User: The target is a STAS domain-containing protein from Desulfobacterales.

Target sequence: MAKARKNPSKKVIKPGQEIISSRADNLRKALYKTSEEGVKDLFLDFAEVKTVDPVGLAVIIAAHNTLKNAGGKLTLINVSDEFFNLFRTMQLDRHVELQQIAKTPSR

Starting nanobody, numbered sequentially along the chain: QVQLVETGGGLVQPGGSLRLSCTASGFISSNDPVTWYRQAPGKQRELVAVIVLGIGLINYTDSVRGRFTISRDNTKNMVYLQMNSLKPEDTAVYYCNVNLGISWGQGTQVTVSS

Predicted structure:
């Protein structure tokens, strides 16, 4: 048996510093391309993200809904405390899985 | 897959008003983003307004803010775009979209001309 790839249905997308209306179309196209490739577990990496506007948020929610309808899942990873709190206040965590940046375990 | 039909377009004078409607063939969850886009001749399709009812999210592109209002009647599977103070630059085919999908309906033509 050939050495298996990690998981061909998993993919990580790094949207850059801004998830905003002016960049929403490029992100939307990238998300639909992953659906065409058969990706079931999609991760959106927030490590470099500094800004999300309401249109960007709508893109994230739309990707979640699209993946869920296709039997997949969207997870936001490396979410800062600031964004985690914002998204919980907006109840986004009820729809999309959020994984915060790992914290120092000094506590 | 939900089918969407846009209606309510027409010819109006500058300063006039129109109300566009988006009728869905199937259920749209309150958590599904619904958007209005427009495409003027020779231009790229652009986002105009978005609503995600379940989290209270509403936003507009800057050129229509204060003039257009997106709304949704969840009980009727209807989404609306109220367009006031129309300008010639609002002339376009208007499309509604669910979950920012890549498939488009026929849209509804809005023409603002004196």
């Amino acid at each position: 048996m050939a050495k298996a790839r990690k998981n061909p249905s998993k993919k990580v997308i790094k949207p850059g510093q801004e998830i905003i209306s002016s960049r929403a179309d490029n992100l939307r196209k990238a998300l639909y391309k992953t659906s065409e490739e058969g990706v079931k577990d999609l991760f959106l990496d927030f490590a470099e993200v500094k800004t999300v506007d309401p249109v960007g948020l709508a893109v994230i929610i739309a990707a979640h809904n699209t993946l869920k309808n296709a039997g997949g899942k969207l997870t936001l990873i490396n979410v800062s405390d600031e964004f985690f709190n914002l998204f919980r206040t907006m109840q986004l965590d009820r729809h999309v899985e959020l994984q915060q940046i790992a914290k120092t375990p000094s506590r | 897959q939900v089918q969407l039909v846009e209606t309510g377009g027409g010819l109006v004078q500058p300063g006039g008003s129109l109300r566009l409607s988006c009728t869905a063939s199937g259920f749209i969850s309150s958590n599904d983003p619904v958007t209005w886009y427009r495409q003027a001749p020779g231009k790229q399709r652009e986002l105009v307004a978005v609503i995600v009812l379940g989290i209270g999210l509403i936003n507009y592109t800057d050129s229509v803010r204060g003039r257009f209002t997106i709304s949704r009647d969840n009980t009727k599977n209807m989404v609306y775009l109220q367009m006031n103070s129309l300008k010639p630059e609002d002339t376009a085919v208007y499309y509604c979209n669910v979950n920012l999908g890549i498939s488009w309906g026929q849209g509804t033509q809005v023409t603002v001309s004196s």

Everything said here about structures and binding comes from computational predictions, not measurements.

The first step is G101R. Would this variant bind the target more weakly than the starting design, or more strongly?

Model: More weakly, the predictions say. Gly101, in the binder's CDR3 loop, only grazes target Arg28. With arginine there, no reliable binding arrangement emerges, so its contacts are unknown. A positive charge near Arg28 may be unwelcome, or the loop may need glycine's flexibility. The starting sequence remains the working design.

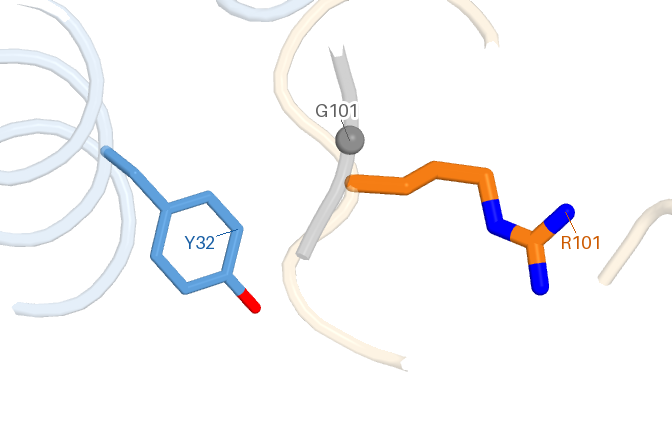
G101R beside target Tyr32, with the old residue in gray, the new one in orange and the target in blue. Throughout, dashed lines are the polar contacts of just the one model drawn; the discussion ignores those that don't recur across predictions.

User: Should I expect N99M with L100Y to leave binding intact, or change it?

Model: Expect a change for the worse. In CDR3, Asn99 rests against target Ala62 and Asn65 and hydrogen-bonds to the latter, while Leu100 lies against target Arg28, Val59 and Ala62. The variant cannot be placed with confidence. Methionine is a poor substitute for a hydrogen-bonding amide, but either mutation could be responsible, and neither is kept.

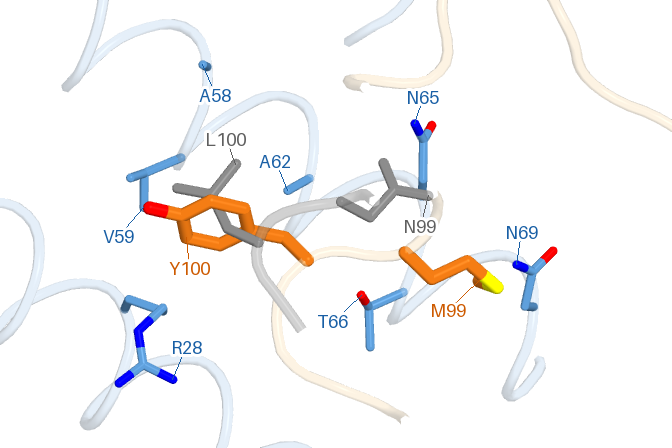
N99M and L100Y, with target residues including Arg28, Val59, Ala62 and Asn65.

User: What's the binding outcome of P33M with G101Y?

Model: A predicted reduction. Pro33 in CDR1 nestles against Ala58, Ile61 and Ala62 on a target helix, whereas binder Gly101 hardly participates. How the variant sits is uncertain. Compact, rigid proline may suit that surface better than methionine, though losing the glycine could also matter. Both mutations are dropped.

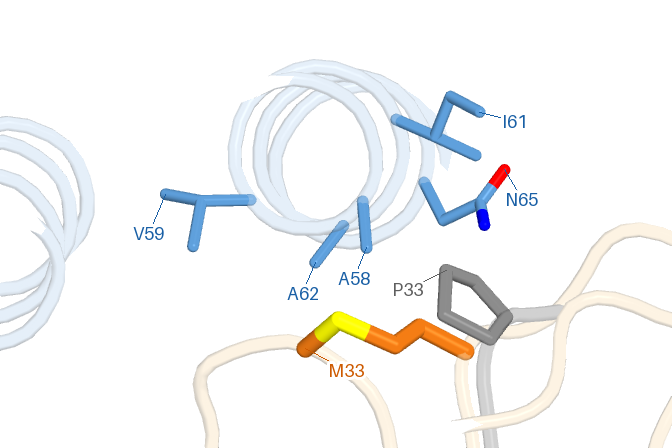
P33M, with target residues including Ala58, Ile61 and Ala62.

User: Would L100I bind more weakly than the working design, or more strongly?

Model: More weakly, by prediction, so leucine stays. Binder Leu100 meets target Arg28, Val59 and Ala62, and the isoleucine variant yields no dependable contacts to compare. The two side chains are alike in size and hydrophobicity, which suggests that branching next to the backbone fits poorly here.

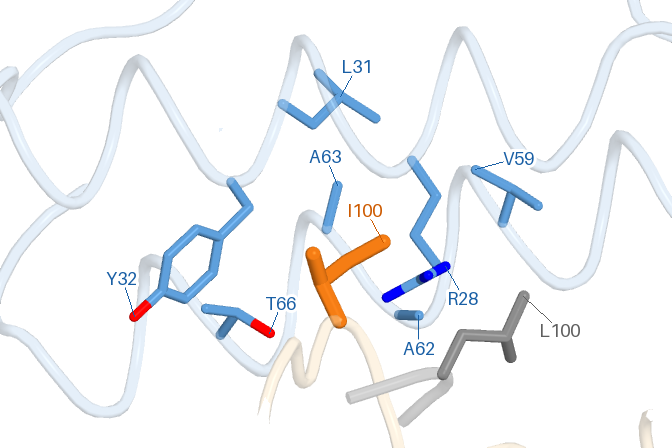
L100I, with target residues including Arg28, Val59 and Ala62.

User: Should I expect D32Q with N99V to preserve binding, or change it?

Model: Change it, for the worse, as modelled. Asp32 in CDR1 and Asn99 in CDR3 both hydrogen-bond to target Asn65. The variant's position is unresolved, but valine's side chain cannot make such a bond, and glutamine has a different reach from aspartate. The pair is discarded.

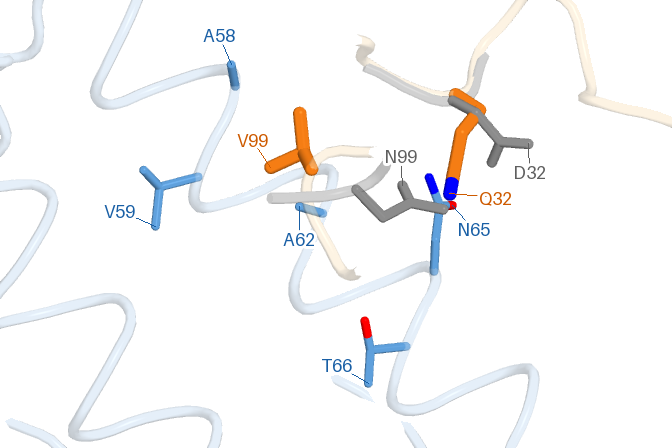
D32Q and N99V overlaid on the working design's pose, near target Ala62, Asn65 and Thr66.

User: What does I55G do to binding?

Model: It reduces predicted binding. Ile55 in CDR2 only brushes target Leu57, Ile61, Met90 and His95, yet the glycine variant has no trustworthy fit. Even light coverage of this largely hydrophobic patch may help, or glycine may loosen the loop. Ile55 stays.

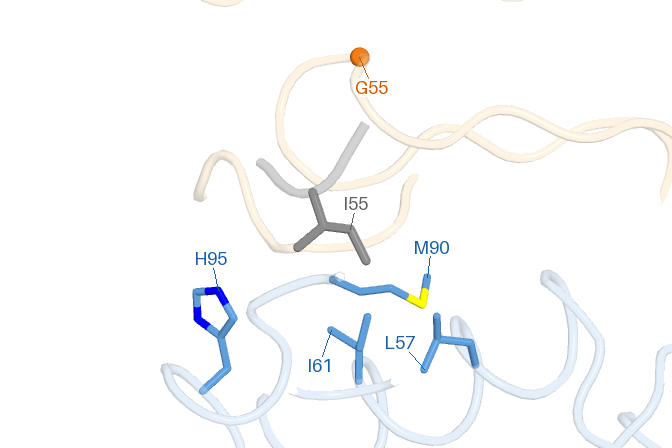
I55G overlaid on the working design's pose, with target Leu57, Ile61, Met90 and His95.

User: Would N99V alone make binding weaker or stronger?

Model: Weaker, according to the prediction. Binder Asn99 touches target Ala62 and hydrogen-bonds to Asn65, while valine's contacts cannot be established. This step shows that N99V is unfavorable even without D32Q, plausibly because the site needs a polar partner. Asn99 is retained.

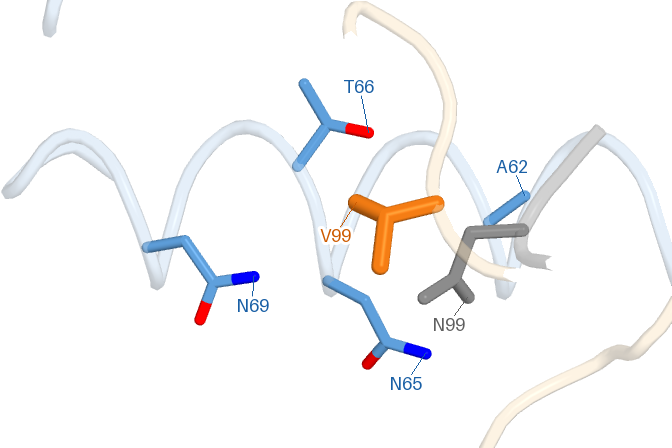
N99V, with target Ala62, Asn65, Thr66 and Asn69.

User: Should I expect I55L with L100V to leave binding intact?

Model: No, expect it to worsen. Binder Ile55 skims the patch around target Met90, and binder Leu100 sits against target Arg28, Val59 and Ala62. No convincing complex emerges for the variant. Valine branches near the backbone, echoing L100I, but I55L may share the blame. The working design is still the starting sequence.

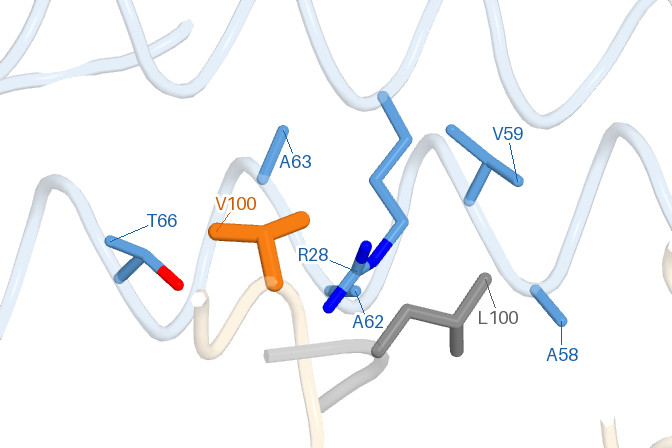
L100V, with target residues including Arg28, Val59 and Ala62.

User: What's the binding outcome of N31I with D32L?

Model: A large predicted improvement, and both CDR1 mutations enter the working design. Binder Asn31 touches and hydrogen-bonds to target His95. Ile31 gives up that bond but lies against both His95 and Ile61, keeping its backbone hydrogen bond to target Asn65. Binder Leu32 replaces aspartate's hydrogen bond to Asn65 with close packing.

CDR3 adjusts too. Asn99 loses its packing against Asn65 but adds hydrogen bonds to target Thr66 and the Ala62 backbone, and Leu100 reaches target Ala58. Hydrophobic burial and better seating of CDR3 probably contribute, though this step cannot divide the credit between the mutations.

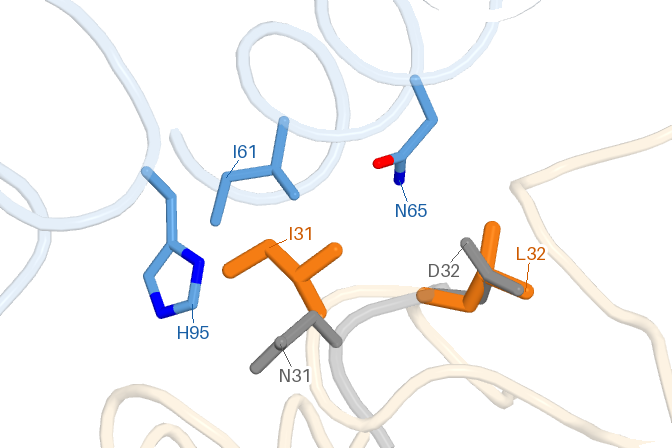
N31I and D32L, with target Ile61, Asn65 and His95.

User: Would L32I with N99P bind more weakly than this new working design, or more strongly?

Model: Far more weakly, as computed, so neither is kept. Binder Leu32 leans on target Asn65, and binder Asn99 hydrogen-bonds to Asn65, Thr66 and the Ala62 backbone. The variant's placement is unreliable. Proline cannot reproduce that network and restricts the backbone, a plausible cause, although L32I may also hurt.

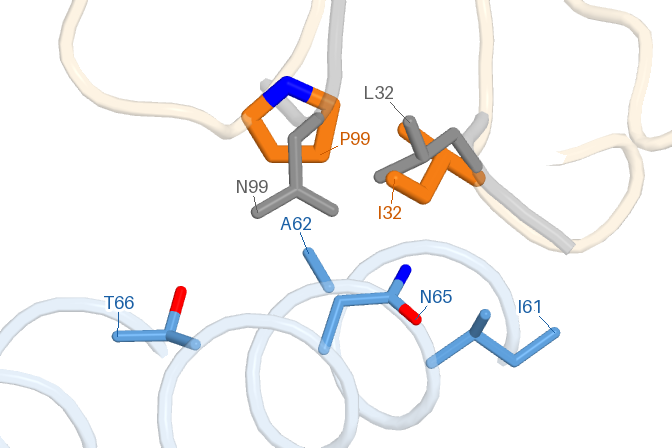
L32I and N99P overlaid on the working design's pose, with target Ile61, Ala62, Asn65 and Thr66.

User: Should I expect V52Y to leave binding intact, or change it?

Model: Expect a large change for the worse. Val52 in CDR2 contacts target Ile61, and with tyrosine the binder finds no clear position. Binder Ile31 and Pro33 also gather around Ile61, so there may be no room for a ring. Val52 stays.

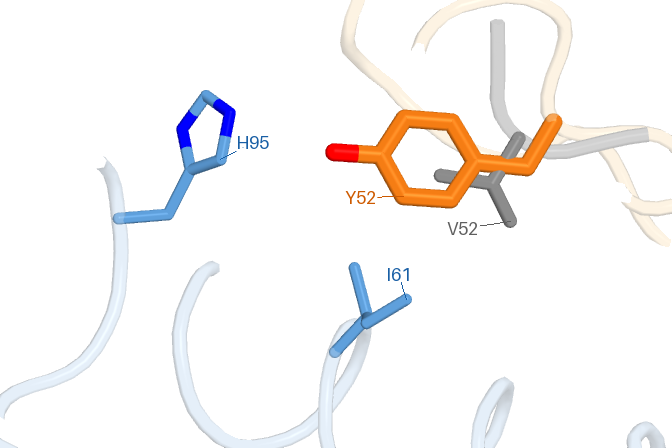
V52Y, with target Ile61 and His95.

User: What happens to binding with G54R and L100R?

Model: A large predicted reduction. Gly54 in CDR2 lightly touches target Met90, Gln91 and His95. Binder Leu100 covers target Ala58, Val59 and Ala62, with a backbone hydrogen bond to Arg28. The arginines' contacts are uncertain, but one would bring charge to a nonpolar patch beside positive Arg28, and the other could crowd CDR2. Both are dropped.

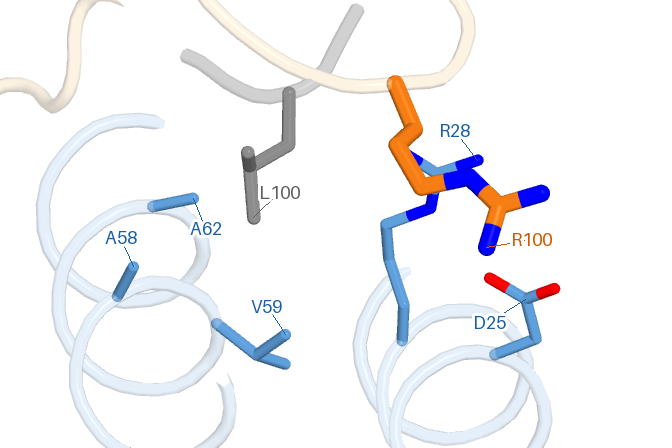
L100R overlaid on the working design's pose, with target Asp25, Arg28, Ala58, Val59 and Ala62.

User: Would L100F bind more weakly or more strongly?

Model: More strongly, the predictions say, and Phe100 joins the working design. It covers the same target Ala58, Val59 and Ala62 as leucine, although the backbone hydrogen bond to Arg28 disappears. Alanines leave a helix face fairly open, and a broad, flat ring may cover it more fully.

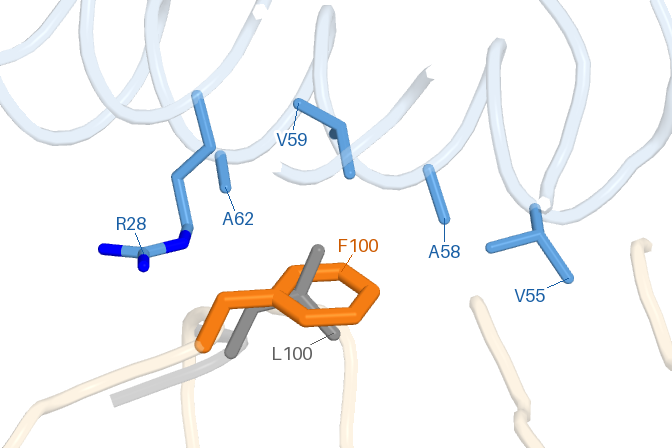
L100F, with target Arg28, Val55, Ala58, Val59 and Ala62.

User: Should I expect I55D to preserve binding, or change it?

Model: Change it, much for the worse, as modelled. Binder Ile55 now sits snugly against target Ile61 and Met90, while the aspartate variant gives no credible arrangement. Burying a negative charge against these nonpolar side chains is probably costly. The mutation is discarded.

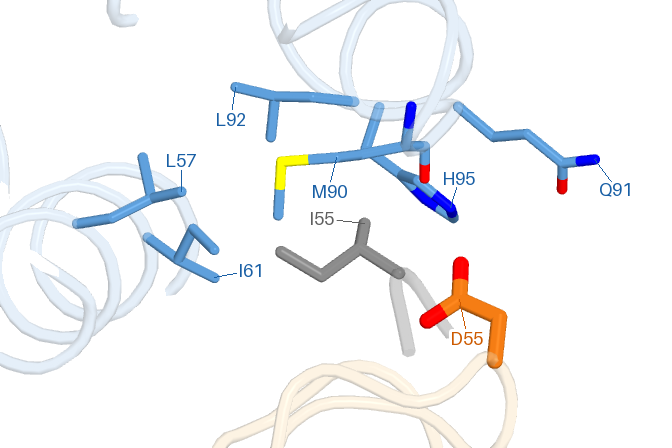
I55D overlaid on the working design's pose, near target Ile61, Met90 and Leu92.

User: What's the binding outcome of I55Q?

Model: Another large predicted reduction, so Ile55 remains. It is unclear what, if anything, replaces its contacts with target Ile61 and Met90. Glutamine is neutral, so charge cannot be the whole explanation. Glycine, aspartate and glutamine together suggest that this position needs hydrophobic bulk.

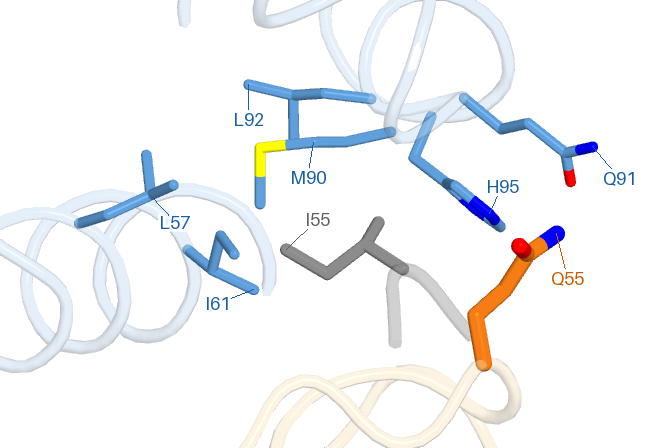
I55Q overlaid on the working design's pose, near target Ile61, Met90 and Leu92.

User: Would I31Q bind more weakly than the working design, or more strongly?

Model: Far more weakly, by prediction. Binder Gln31 keeps the backbone hydrogen bond to target Asn65 and the contact with His95, even adding a hydrogen bond to the histidine. However, it loses target Ile61, and binder Ile55 loses its packing against target Met90. The polar bond apparently cannot repay the lost hydrophobic contact, so Ile31 stays.

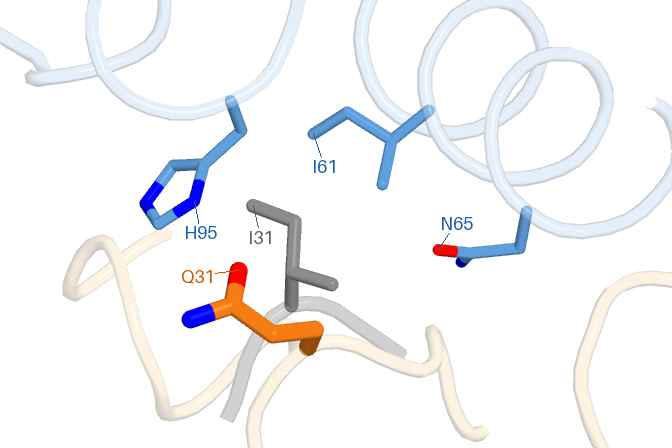
I31Q, with target Ile61, Asn65 and His95.

User: Should I expect L32Q with G54H to leave binding intact, or change it?

Model: Expect a change for the worse. Binder His54 rests against and hydrogen-bonds to target His95, which glycine only grazes. But binder Gln32 scarcely reaches target Asn65, where leucine fits closely, and binder Ile55 loses its hold on target Ile61. Those losses seem to outweigh the gain, though the mutations' effects cannot be separated. Neither is kept.

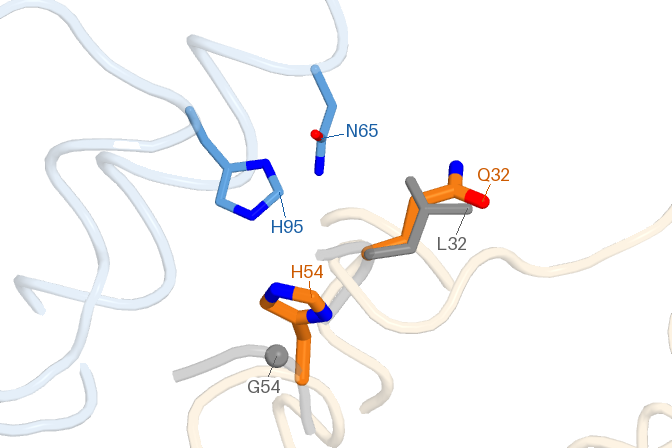
L32Q and G54H, with target Asn65 and His95.

User: What does G54A do to binding?

Model: It improves predicted binding, and Ala54 enters the working design. The contacts do not explain why: binder Gly54 brushes target Met90, Gln91 and His95, and alanine merely brushes His95. Its methyl group might steady CDR2 without crowding it.

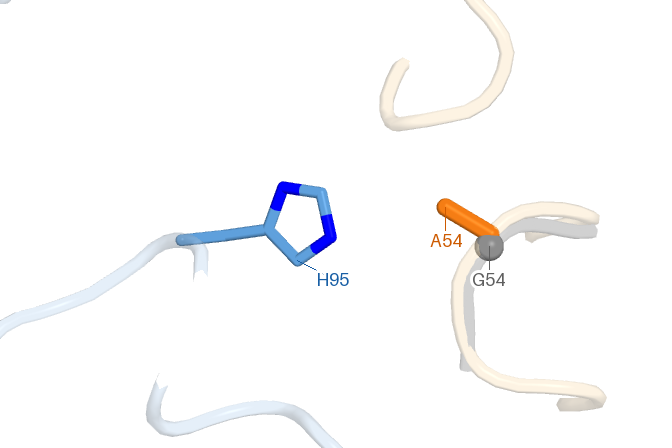
G54A, with target His95.

User: Would L32D make binding weaker or stronger?

Model: Much weaker, as computed, so Leu32 stays. Restoring aspartate trades leucine's packing against target Asn65 for a backbone hydrogen bond. Neighboring Ile31 loses its own backbone bond to Asn65 and its contacts with target Ile61 and His95. Binder Val52 gains target Ala58, and binder Ala54 gains packing and a backbone hydrogen bond with His95, but these do not compensate. Leu32 may therefore matter partly by holding Ile31 in place.

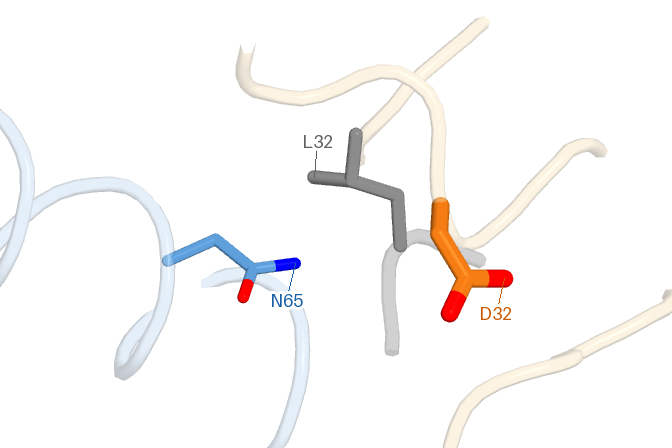
L32D, with target Asn65.

User: Which design is best overall?

Model: The one carrying N31I, D32L, G54A and L100F. It is predicted to bind far better than the start, with a confidently modelled interface.

Its sequence is: QVQLVETGGGLVQPGGSLRLSCTASGFISSILPVTWYRQAPGKQRELVAVIVLAIGLINYTDSVRGRFTISRDNTKNMVYLQMNSLKPEDTAVYYCNVNFGISWGQGTQVTVSS

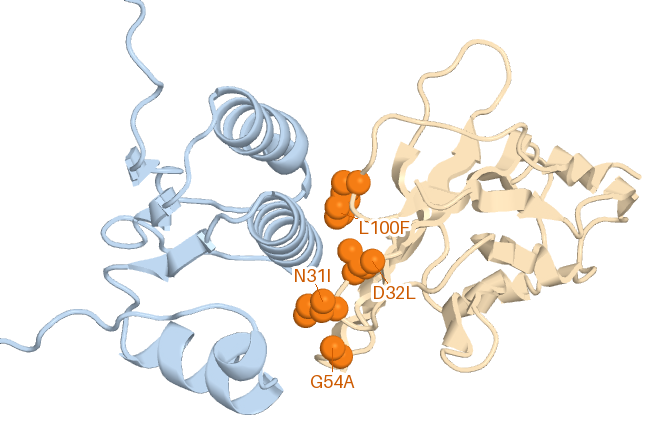
The whole final complex, with the target in pale blue, the binder in pale orange and the side chains changed by N31I, D32L, G54A and L100F as orange spheres.

User: What does this target want from a binder?

Model: The predictions favor hydrophobic coverage of the target helix around Ala58, Ile61 and Ala62. Binder Ile31, Pro33, Val52 and Ile55 surround Ile61, with Ile31 also reaching target His95 and Ile55 reaching target Met90 and Leu92. Binder Phe100 spreads its ring over target Arg28, Ala58, Val59 and Ala62. Binder Leu47, Leu57 and Asn59 add contacts around target Pro54 and Val55, though no step tests them.

They also favor a polar anchor: binder Asn99 hydrogen-bonding to target Asn65, Thr66 and the Ala62 backbone. Leucine suits binder position 32, beside Asn65, while small residues suit positions 54 and 101, alanine and glycine respectively.

In the binder, the predictions argue against polar side chains at 31, 32 and 55, a bulky ring at 52, branching near the backbone at 100, and nonpolar replacements for Asn99. An extra hydrogen bond appears to be a poor trade here when it costs hydrophobic contact with target Ile61.